# Fitting a minibinder to a bacterial MmcQ-like protein

The target, an MmcQ-like protein: MDIEEFRDYCLSLPLTEETTPFDETTLVYKIGGRMYACADMADFGWVAVKCDPDEALRLRERYPEVGEAWHFDKRHWNGIRTDGDLPEAFIREQIRNSYLLVVHRNVTPRSLRDEILRCIEKQGLSE

The starting binder, a helical design of 63 residues: MTVKEFKELTEKVIESKEFKKSFFELEEIFNEFSDGIEDSEEAEELSDIWDEILDVFLERKNQ

Here is the predicted structure of the unmutated complex.
Amino acid sequence: MDIEEFRDYCLSLPLTEETTPFDETTLVYKIGGRMYACADMADFGWVAVKCDPDEALRLRERYPEVGEAWHFDKRHWNGIRTDGDLPEAFIREQIRNSYLLVVHRNVTPRSLRDEILRCIEKQGLSE
Amino acid sequence: MTVKEFKELTEKVIESKEFKKSFFELEEIFNEFSDGIEDSEEAEELSDIWDEILDVFLERKNQ
Repeated sequence: MDIEEFRDYCLSLPLTEETTPFDETTLVYKIGGRMYACADMADFGWVAVKCDPDEALRLRERYPEVGEAWHFDKRHWNGIRTDGDLPEAFIREQIRNSYLLVVHRNVTPRSLRDEILRCIEKQGLSE
Repeated sequence: MTVKEFKELTEKVIESKEFKKSFFELEEIFNEFSDGIEDSEEAEELSDIWDEILDVFLERKNQ
């Protein structure tokens, strides 16, 4: 997965917001003001995504390309190598799962979360 | 330390005059504290608090 594919996929998610903090090359993707994906645009070799903690451990045990996300909570965030042997579809699935997890668990107030969920349903994102 | 006490500590760090230095010190505290949390609901709450302060750090890291 290259940086354009990563950005295009994140931007395809309903109501997603891309931020680049001050003259930096760090890409941060948010839903409802909450981070769900982070990457370095200038040295694109990994993405950070939020993950269920039991699934995060399982993925790290199975895939050498999956590890701790530096500076993030290592129990709830994975770092995923984008320059290894992982299929693009796998990486997209991790991004989508992070987006949905953050919407369901972290987005407040409830009215904003419900609005986002309606857009998700209308666009058929959830499987 | 409790999760509520950690949240109060993050609020002090946000207002610190030396935010970058204070953030890295807080990160050391967070990692040690998080490693000791066995309750899944508390770990999740702590994770949410950490996500918020990390977001502030990413916005400010070059200031």

The site on the target includes a loop from Trp70 to His76, strands bearing Val28 and Met35, and a loop around Pro21 and Asp23. Target Lys30, Arg34, Lys50 and Arg105 supply positive charge.

Nothing here has been assayed: all structures and effects on binding are a model's predictions. Each mutant is built from, and compared with, the best design so far, called the reference. Mutations are always in the binder.

## Around the target's His71 loop

Does changing isoleucine 37 to methionine and glutamate 44 to glutamine reduce affinity for the target?

Prediction: Yes, modelled affinity seems to fall sharply. In the reference, binder Ile37 makes a backbone hydrogen bond to target Arg75, and binder Glu44 forms a salt bridge with target Arg105. The mutant cannot be placed reliably. Losing the charge pair may contribute, but neither mutation is tested alone.

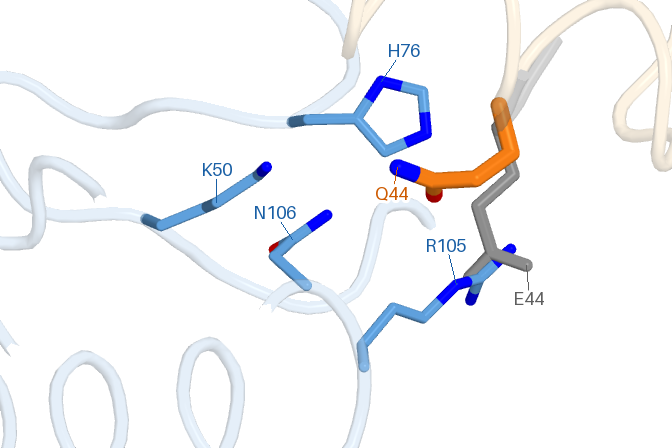
Glutamate 44 to glutamine, with the old side chain gray, the new one orange, and target Lys50, His76, Arg105 and Asn106 blue. Throughout, dashed lines are the polar contacts of just the one model drawn; the text goes by what most predictions agree on, which may be fewer bonds.

Is the mutant with phenylalanine 24 to glutamate, glutamate 27 to phenylalanine and alanine 43 to serine predicted to improve on the reference?

Prediction: Yes, an improvement, and it becomes the reference. Binder Glu24 hydrogen-bonds to and rests against target His71, which Phe24 only grazed. Binder Phe27 gives up the glutamate's hydrogen bond but lies against target Trp70 and His71, and binder Phe23 now meets His71 too. Position 43 stays marginal. Enclosing the histidine plausibly helps, though the three mutations share the result.

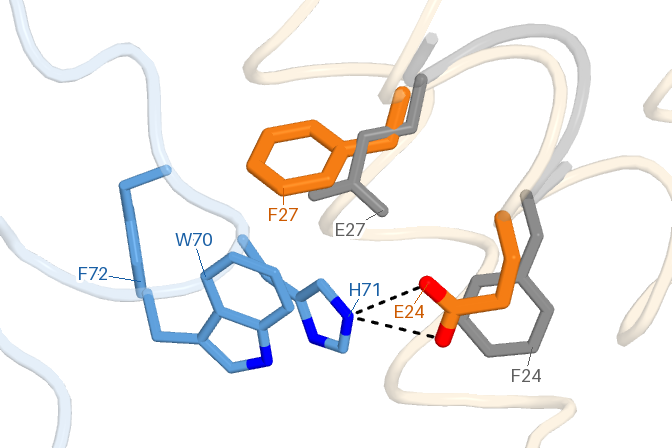
Glutamate 27 to phenylalanine and phenylalanine 24 to glutamate, with target Trp70, His71 and Phe72.

## Along the binder's second and third helices

Is the asparagine 62 to phenylalanine mutant a weaker or stronger partner for the target?

Prediction: Weaker, it appears from the model. Near the end of the third helix, binder Asn62 brushes target Phe22 and Asp23, whereas phenylalanine finds no lasting contact. Binder Ser43 gains a hydrogen bond to target Arg75, but this apparently cannot make up for a large nonpolar ring left without a partner.

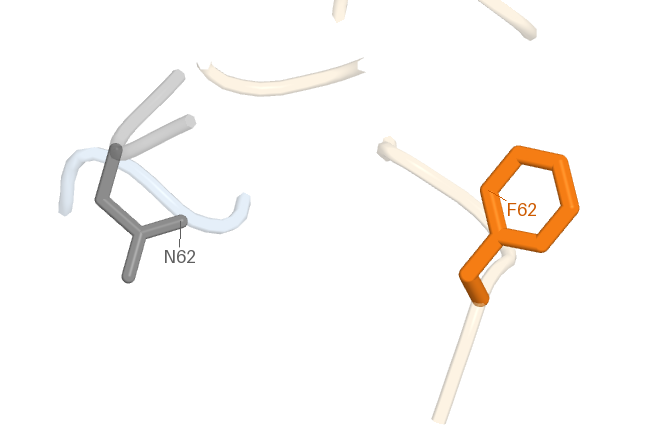
Asparagine 62 to phenylalanine, with the old binder laid onto the new pose and no target residue near enough to draw.

For binding, is leucine 54 to glutamate an upgrade or a downgrade?

Prediction: A large predicted downgrade. Binder Leu54, midway along the third helix, nestles against target Met35, His71 and Phe72. With glutamate, the model finds no dependable arrangement of the complex. The likely cost is stripping water from a charged group to fit it into a mostly nonpolar patch.

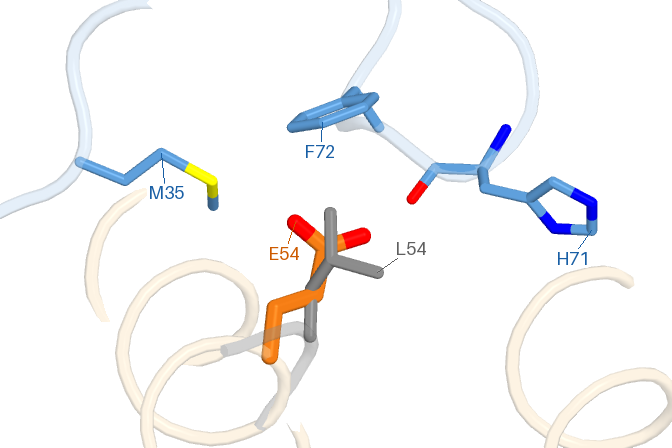
Leucine 54 to glutamate, with target Met35, His71 and Phe72.

Is glutamate 24 to aspartate worth pursuing for binding?

Prediction: No, it is expected to bind worse. Binder Asp24 keeps the hydrogen bond to target His71 but loses the packing that glutamate provides. Since the charge is the same, glutamate's extra methylene group probably matters, letting the side chain lie along the ring.

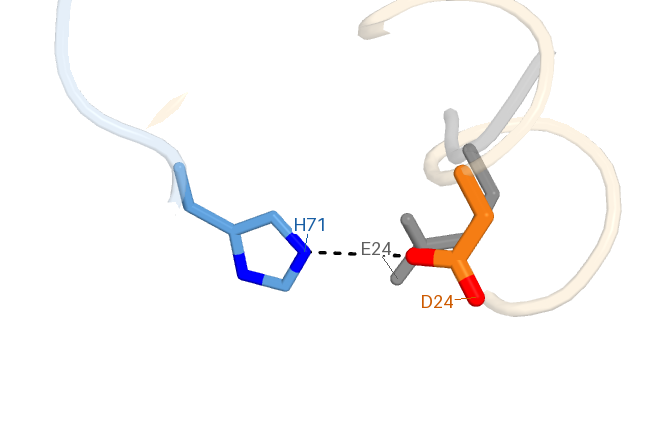
Glutamate 24 to aspartate, beside target His71.

Does changing phenylalanine 57 to histidine and leucine 58 to phenylalanine reduce affinity?

Prediction: No, computed affinity seems steady, and the reference stays. In the third helix, binder position 57 loses its contact with target His71. Binder Phe58 presses against target Thr26, Val28, Met35, Cys38 and Phe72, a surface that leucine hardly reaches. The effects might cancel, or both might be small.

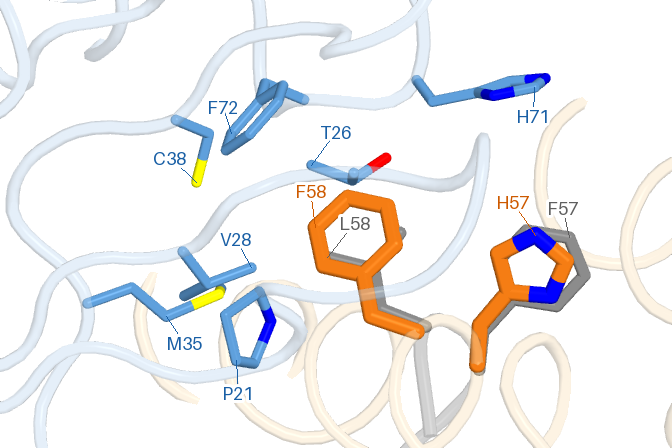
Leucine 58 to phenylalanine and phenylalanine 57 to histidine, with target residues including Val28, Met35, His71 and Phe72.

Is phenylalanine 57 to tyrosine predicted to improve on the reference?

Prediction: Yes, an improvement, and Tyr57 is carried forward. Binder Phe57 rests on target His71, while tyrosine only skims it, so the contacts do not explain the gain. The added hydroxyl may suit a partly exposed position, but that is conjecture.

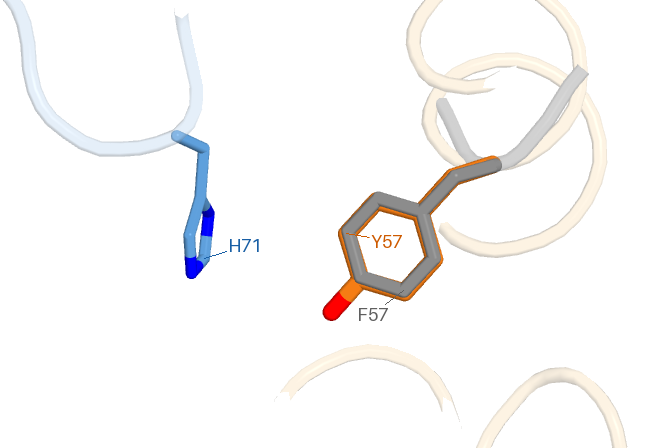
Phenylalanine 57 to tyrosine, near target His71.

## The target's Pro21 and His71 loops

Do phenylalanine 30 to arginine and asparagine 62 to serine make a weaker or stronger partner?

Prediction: Much weaker, the model suggests. Binder Arg30 keeps the phenylalanine's contact with target Asp73 and adds a salt bridge. Binder Ser62 only grazes target Pro21, where Asn62 sits snugly in this reference. Binder Ser43 and Glu44 gain hydrogen bonds to target Arg75 and His76, respectively. These contacts hardly explain so large a drop, and they show that extra polar bonds need not bring a better prediction.

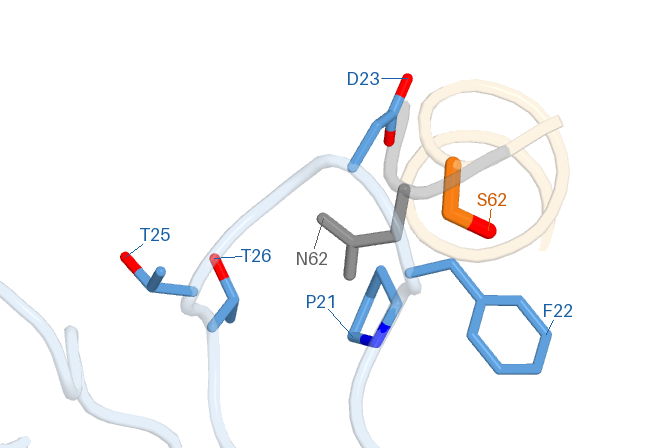
Asparagine 62 to serine, with target Pro21, Phe22, Asp23, Thr25 and Thr26.

For binding, is lysine 20 to leucine with asparagine 62 to histidine an upgrade or a downgrade?

Prediction: A predicted upgrade, and both mutations enter the reference. Binder His62 keeps the contact with target Pro21, leans on Asp23, and hydrogen-bonds to Asp23, Thr25 and Thr26. A ring that can both pack and hydrogen-bond seems suited to this polar edge, unlike phenylalanine. Binder position 20 has no stable target contact before or after, though an indirect contribution remains possible.

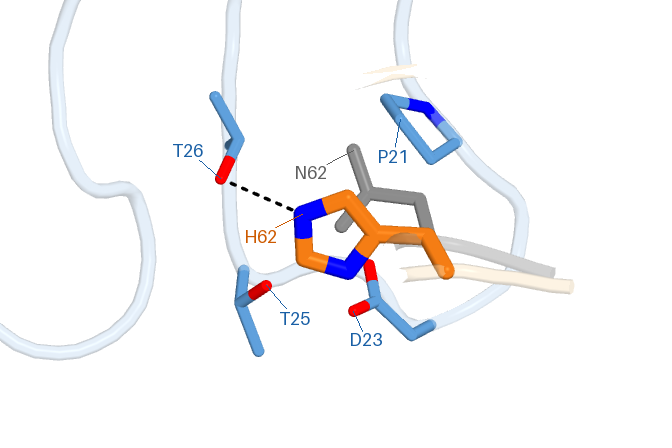
Asparagine 62 to histidine, with target Pro21, Asp23, Thr25 and Thr26.

## Around target Met35 and Phe72

Is phenylalanine 23 to leucine with leucine 54 to methionine worth pursuing?

Prediction: No, it is expected to bind far worse. Binder position 23 lets go of target His71. Binder Met54 keeps His71 but loses target Met35 and Phe72. Binder Ser47 also stops packing against target Asp73, while binder Glu44 gains a hydrogen bond to target His76. Both replacements are hydrophobic, so shape probably matters here too.

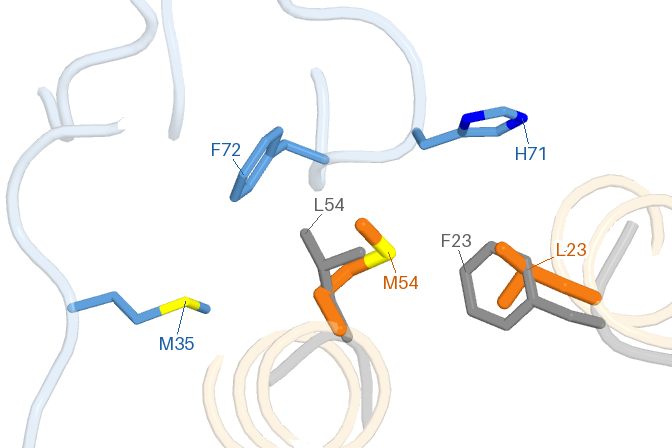
Leucine 54 to methionine and phenylalanine 23 to leucine, with target Met35, His71 and Phe72.

Does combining glutamate 24 to histidine, phenylalanine 27 to histidine and aspartate 55 to phenylalanine reduce affinity?

Prediction: Yes, modelled affinity seems to decrease. Binder position 24 loses target His71, although binder His27 adds hydrogen bonds to the backbone of His71 and Phe72. Binder Phe55 spreads over target Thr19, Pro21, Val28, Lys30 and Met35 but forfeits the salt bridge to Lys30. Binder Asp48 trades target Lys50 and Asn106 for Arg34. The lost polar pairings may outweigh the new contacts.

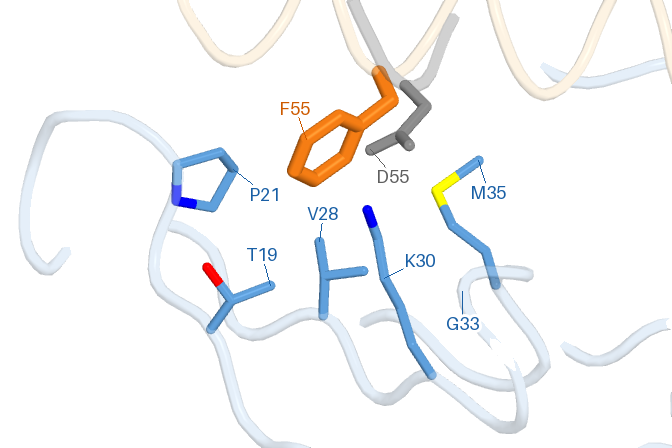
Aspartate 55 to phenylalanine, with target Thr19, Pro21, Val28, Lys30, Gly33 and Met35.

Is phenylalanine 27 to leucine with leucine 54 to valine predicted to improve on the reference?

Prediction: No, a step backward. Binder Leu27 still meets target His71, but the shorter Val54 reaches only target Met35 and Phe72. Binder Glu24 also stops packing against His71, and binder Asp48 loses its salt bridge to target Lys50. Together, the smaller side chains seem to loosen the fit around the histidine.

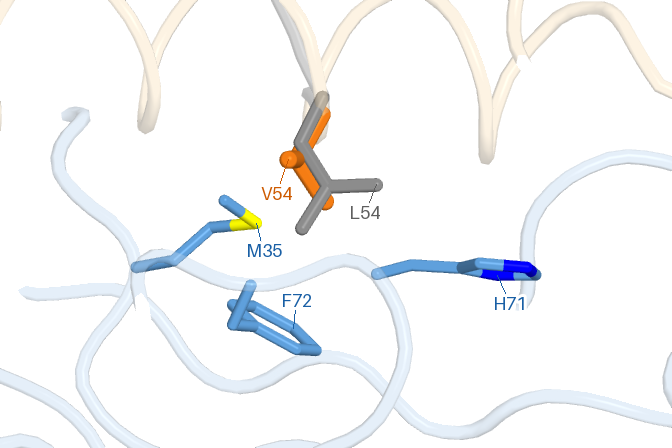
Leucine 54 to valine, with target Met35, His71 and Phe72.

## Beside target Arg75 and His76

Do serine 43 to asparagine and serine 47 to arginine make a weaker or stronger partner?

Prediction: Far weaker, it appears from the model. Binder Ser47 tucks against target Asp73 and His76, hydrogen-bonding to both. Arginine loses those bonds and brings positive charge close to target Lys50 and Arg105, and binder Asp48 parts from Lys50. Repulsion and bulk probably outweigh the new hydrogen bond from binder Asn43 to target Arg75, though the mutations are not separated.

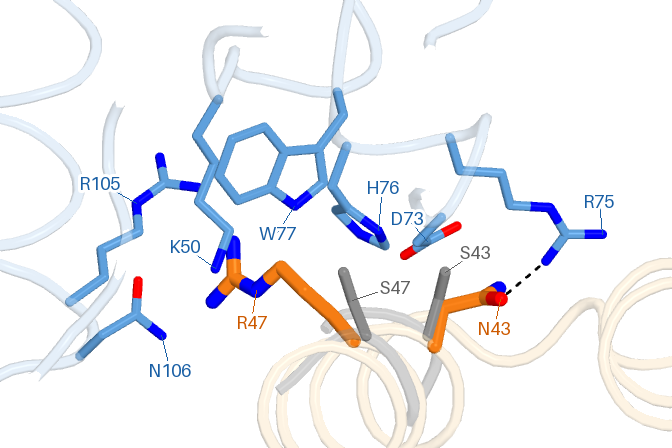
Serine 47 to arginine and serine 43 to asparagine, with target residues including Lys50, Asp73, Arg75, His76 and Arg105.

For binding, is serine 34 to methionine an upgrade or a downgrade?

Prediction: A predicted downgrade. This position in the binder's second helix keeps its backbone hydrogen bond to target Arg75. Elsewhere, binder Asp39 gains a salt bridge to Arg75 but approaches the like-charged target Asp54, and binder Trp50 slips off target Asp73. The cost may therefore be indirect.

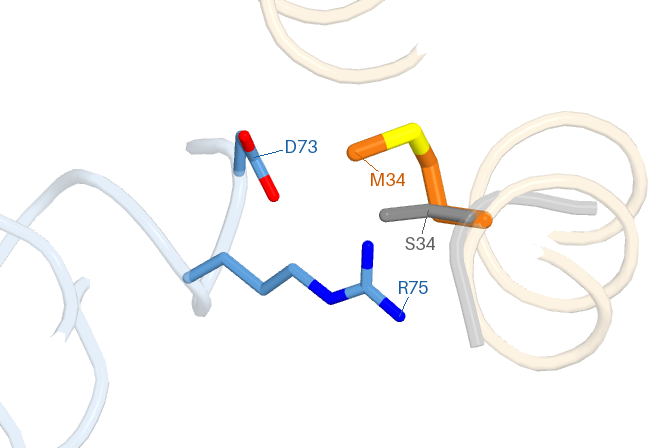
Serine 34 to methionine, with target Asp73 and Arg75.

Is isoleucine 37 to proline worth pursuing for binding?

Prediction: No, its computed binding is worse. This binder loop position retains its backbone hydrogen bond to target Arg75, and binder Glu44 gains a bond to target His76. However, binder Ser47 loses packing against target Asp73, and binder His62 loses its bond to target Thr25. Proline restricts the backbone and may shift how the helices sit.

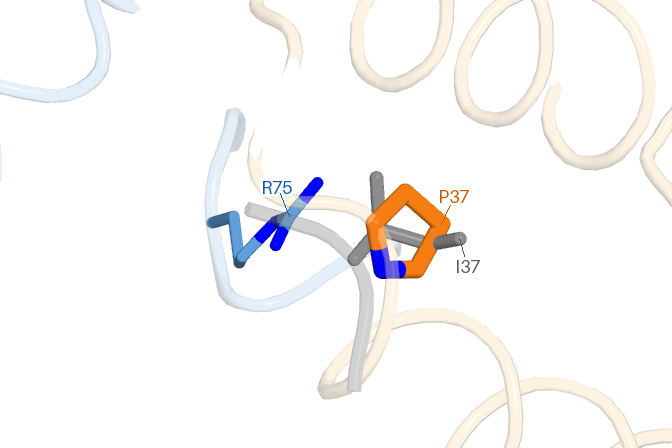
Isoleucine 37 to proline, beside target Arg75.

## Across the target's strands and neighbouring loop

Does leucine 58 to phenylalanine, on its own, reduce affinity?

Prediction: No, predicted affinity seems steady, and the reference keeps leucine. Binder Phe58 again turns glancing contact into packing against target Thr26, Val28, Met35, Cys38 and Phe72. Meanwhile, binder Trp50 leaves target Asp73, and binder His62 loses its hydrogen bond to target Asp23, which may offset the gain.

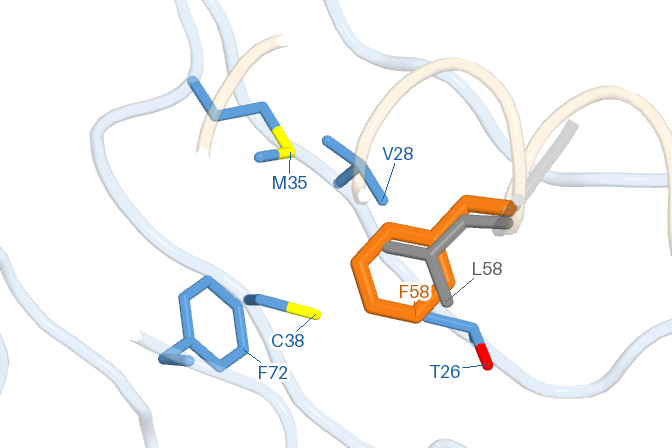
Leucine 58 to phenylalanine, with target Thr26, Val28, Met35, Cys38 and Phe72.

Are glutamate 44 to leucine, leucine 54 to phenylalanine and aspartate 55 to asparagine together predicted to improve on the reference?

Prediction: No, a step backward. Binder Leu44 still touches target Arg105 but cannot form a salt bridge, and binder Asn55 replaces the salt bridge to target Lys30 with a hydrogen bond. Binder Phe54 keeps the leucine's partners. Removing the negative charges is a plausible cause, although the bulkier ring may also contribute.

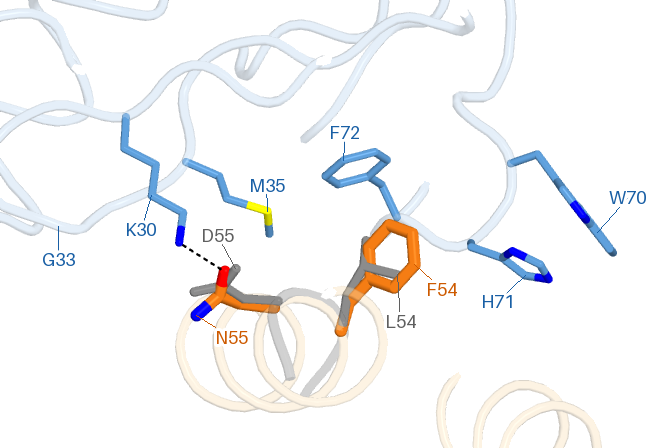
Leucine 54 to phenylalanine and aspartate 55 to asparagine, with target residues including Lys30, Met35, His71 and Phe72.

Do isoleucine 37 to leucine and serine 43 to aspartate make a weaker or stronger partner?

Prediction: Weaker, the model suggests. Binder position 37 loses its backbone hydrogen bond to target Arg75. Where serine makes little contact, binder Asp43 forms a salt bridge with Arg75 and a hydrogen bond to target His76, but it sits near negatively charged target Asp73. Binder Ser47 and Trp50 both stop packing against Asp73, suggesting a disturbed fit along this loop.

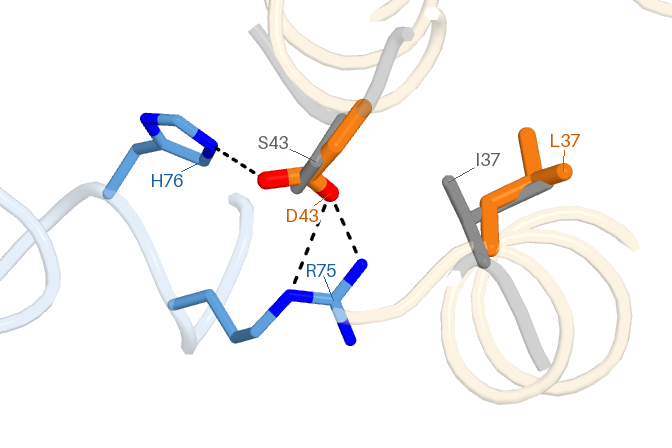
Serine 43 to aspartate and isoleucine 37 to leucine, with target Arg75 and His76.

## The whole interface

The best design overall is the reference carrying Leu20, Glu24, Phe27, Ser43, Tyr57 and His62. It is predicted to be far better than the start, with a confidently modelled interface.

Its sequence: MTVKEFKELTEKVIESKEFLKSFEELFEIFNEFSDGIEDSEESEELSDIWDEILDVYLERKHQ

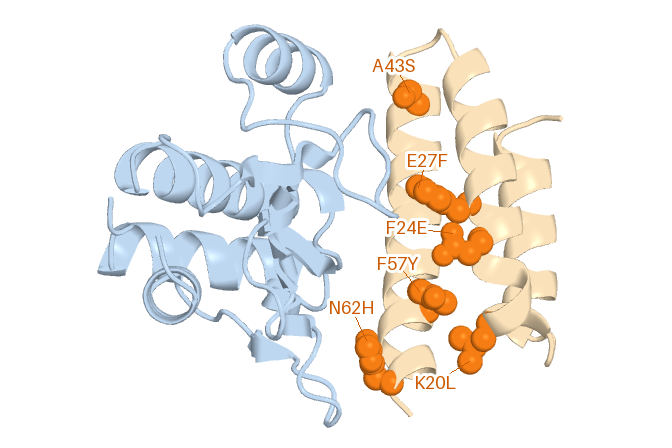
The final complex, with the target pale blue, the binder pale orange, and side chains that differ from the start as orange spheres.

The predictions favor surrounding target His71 with binder Phe23, Phe27 and Glu24, with glutamate preferred to aspartate. They favor leucine at binder position 54, against target Met35, His71 and Phe72. Every mutant replacing it fares worse, though only glutamate is tried alone. Binder Phe30, Trp50 and the small, polar Ser47 cover target Asp73, while binder Ser34 and Ile37 hold target Arg75 through backbone hydrogen bonds.

Around this core, the favored design pairs binder acids with target bases: Asp35 with Lys74, Glu44 and Asp48 with Arg105, Asp48 and Asp51 with Lys50, Glu52 with Arg34, and Asp55 and Glu59 with Lys30. Toward the binder's end, the predictions favor tyrosine at 57 and a hydrogen-bonding histidine at 62, the latter introduced together with Leu20. Extra bulk at 58 brings no clear benefit.

The predictions argue against glutamate at binder position 54, methionine at 34, proline at 37 and phenylalanine at 62. With less certainty, because the evidence comes from combined mutations, they also argue against arginine at 30 or 47 and against removing the negative charges at 44 and 55.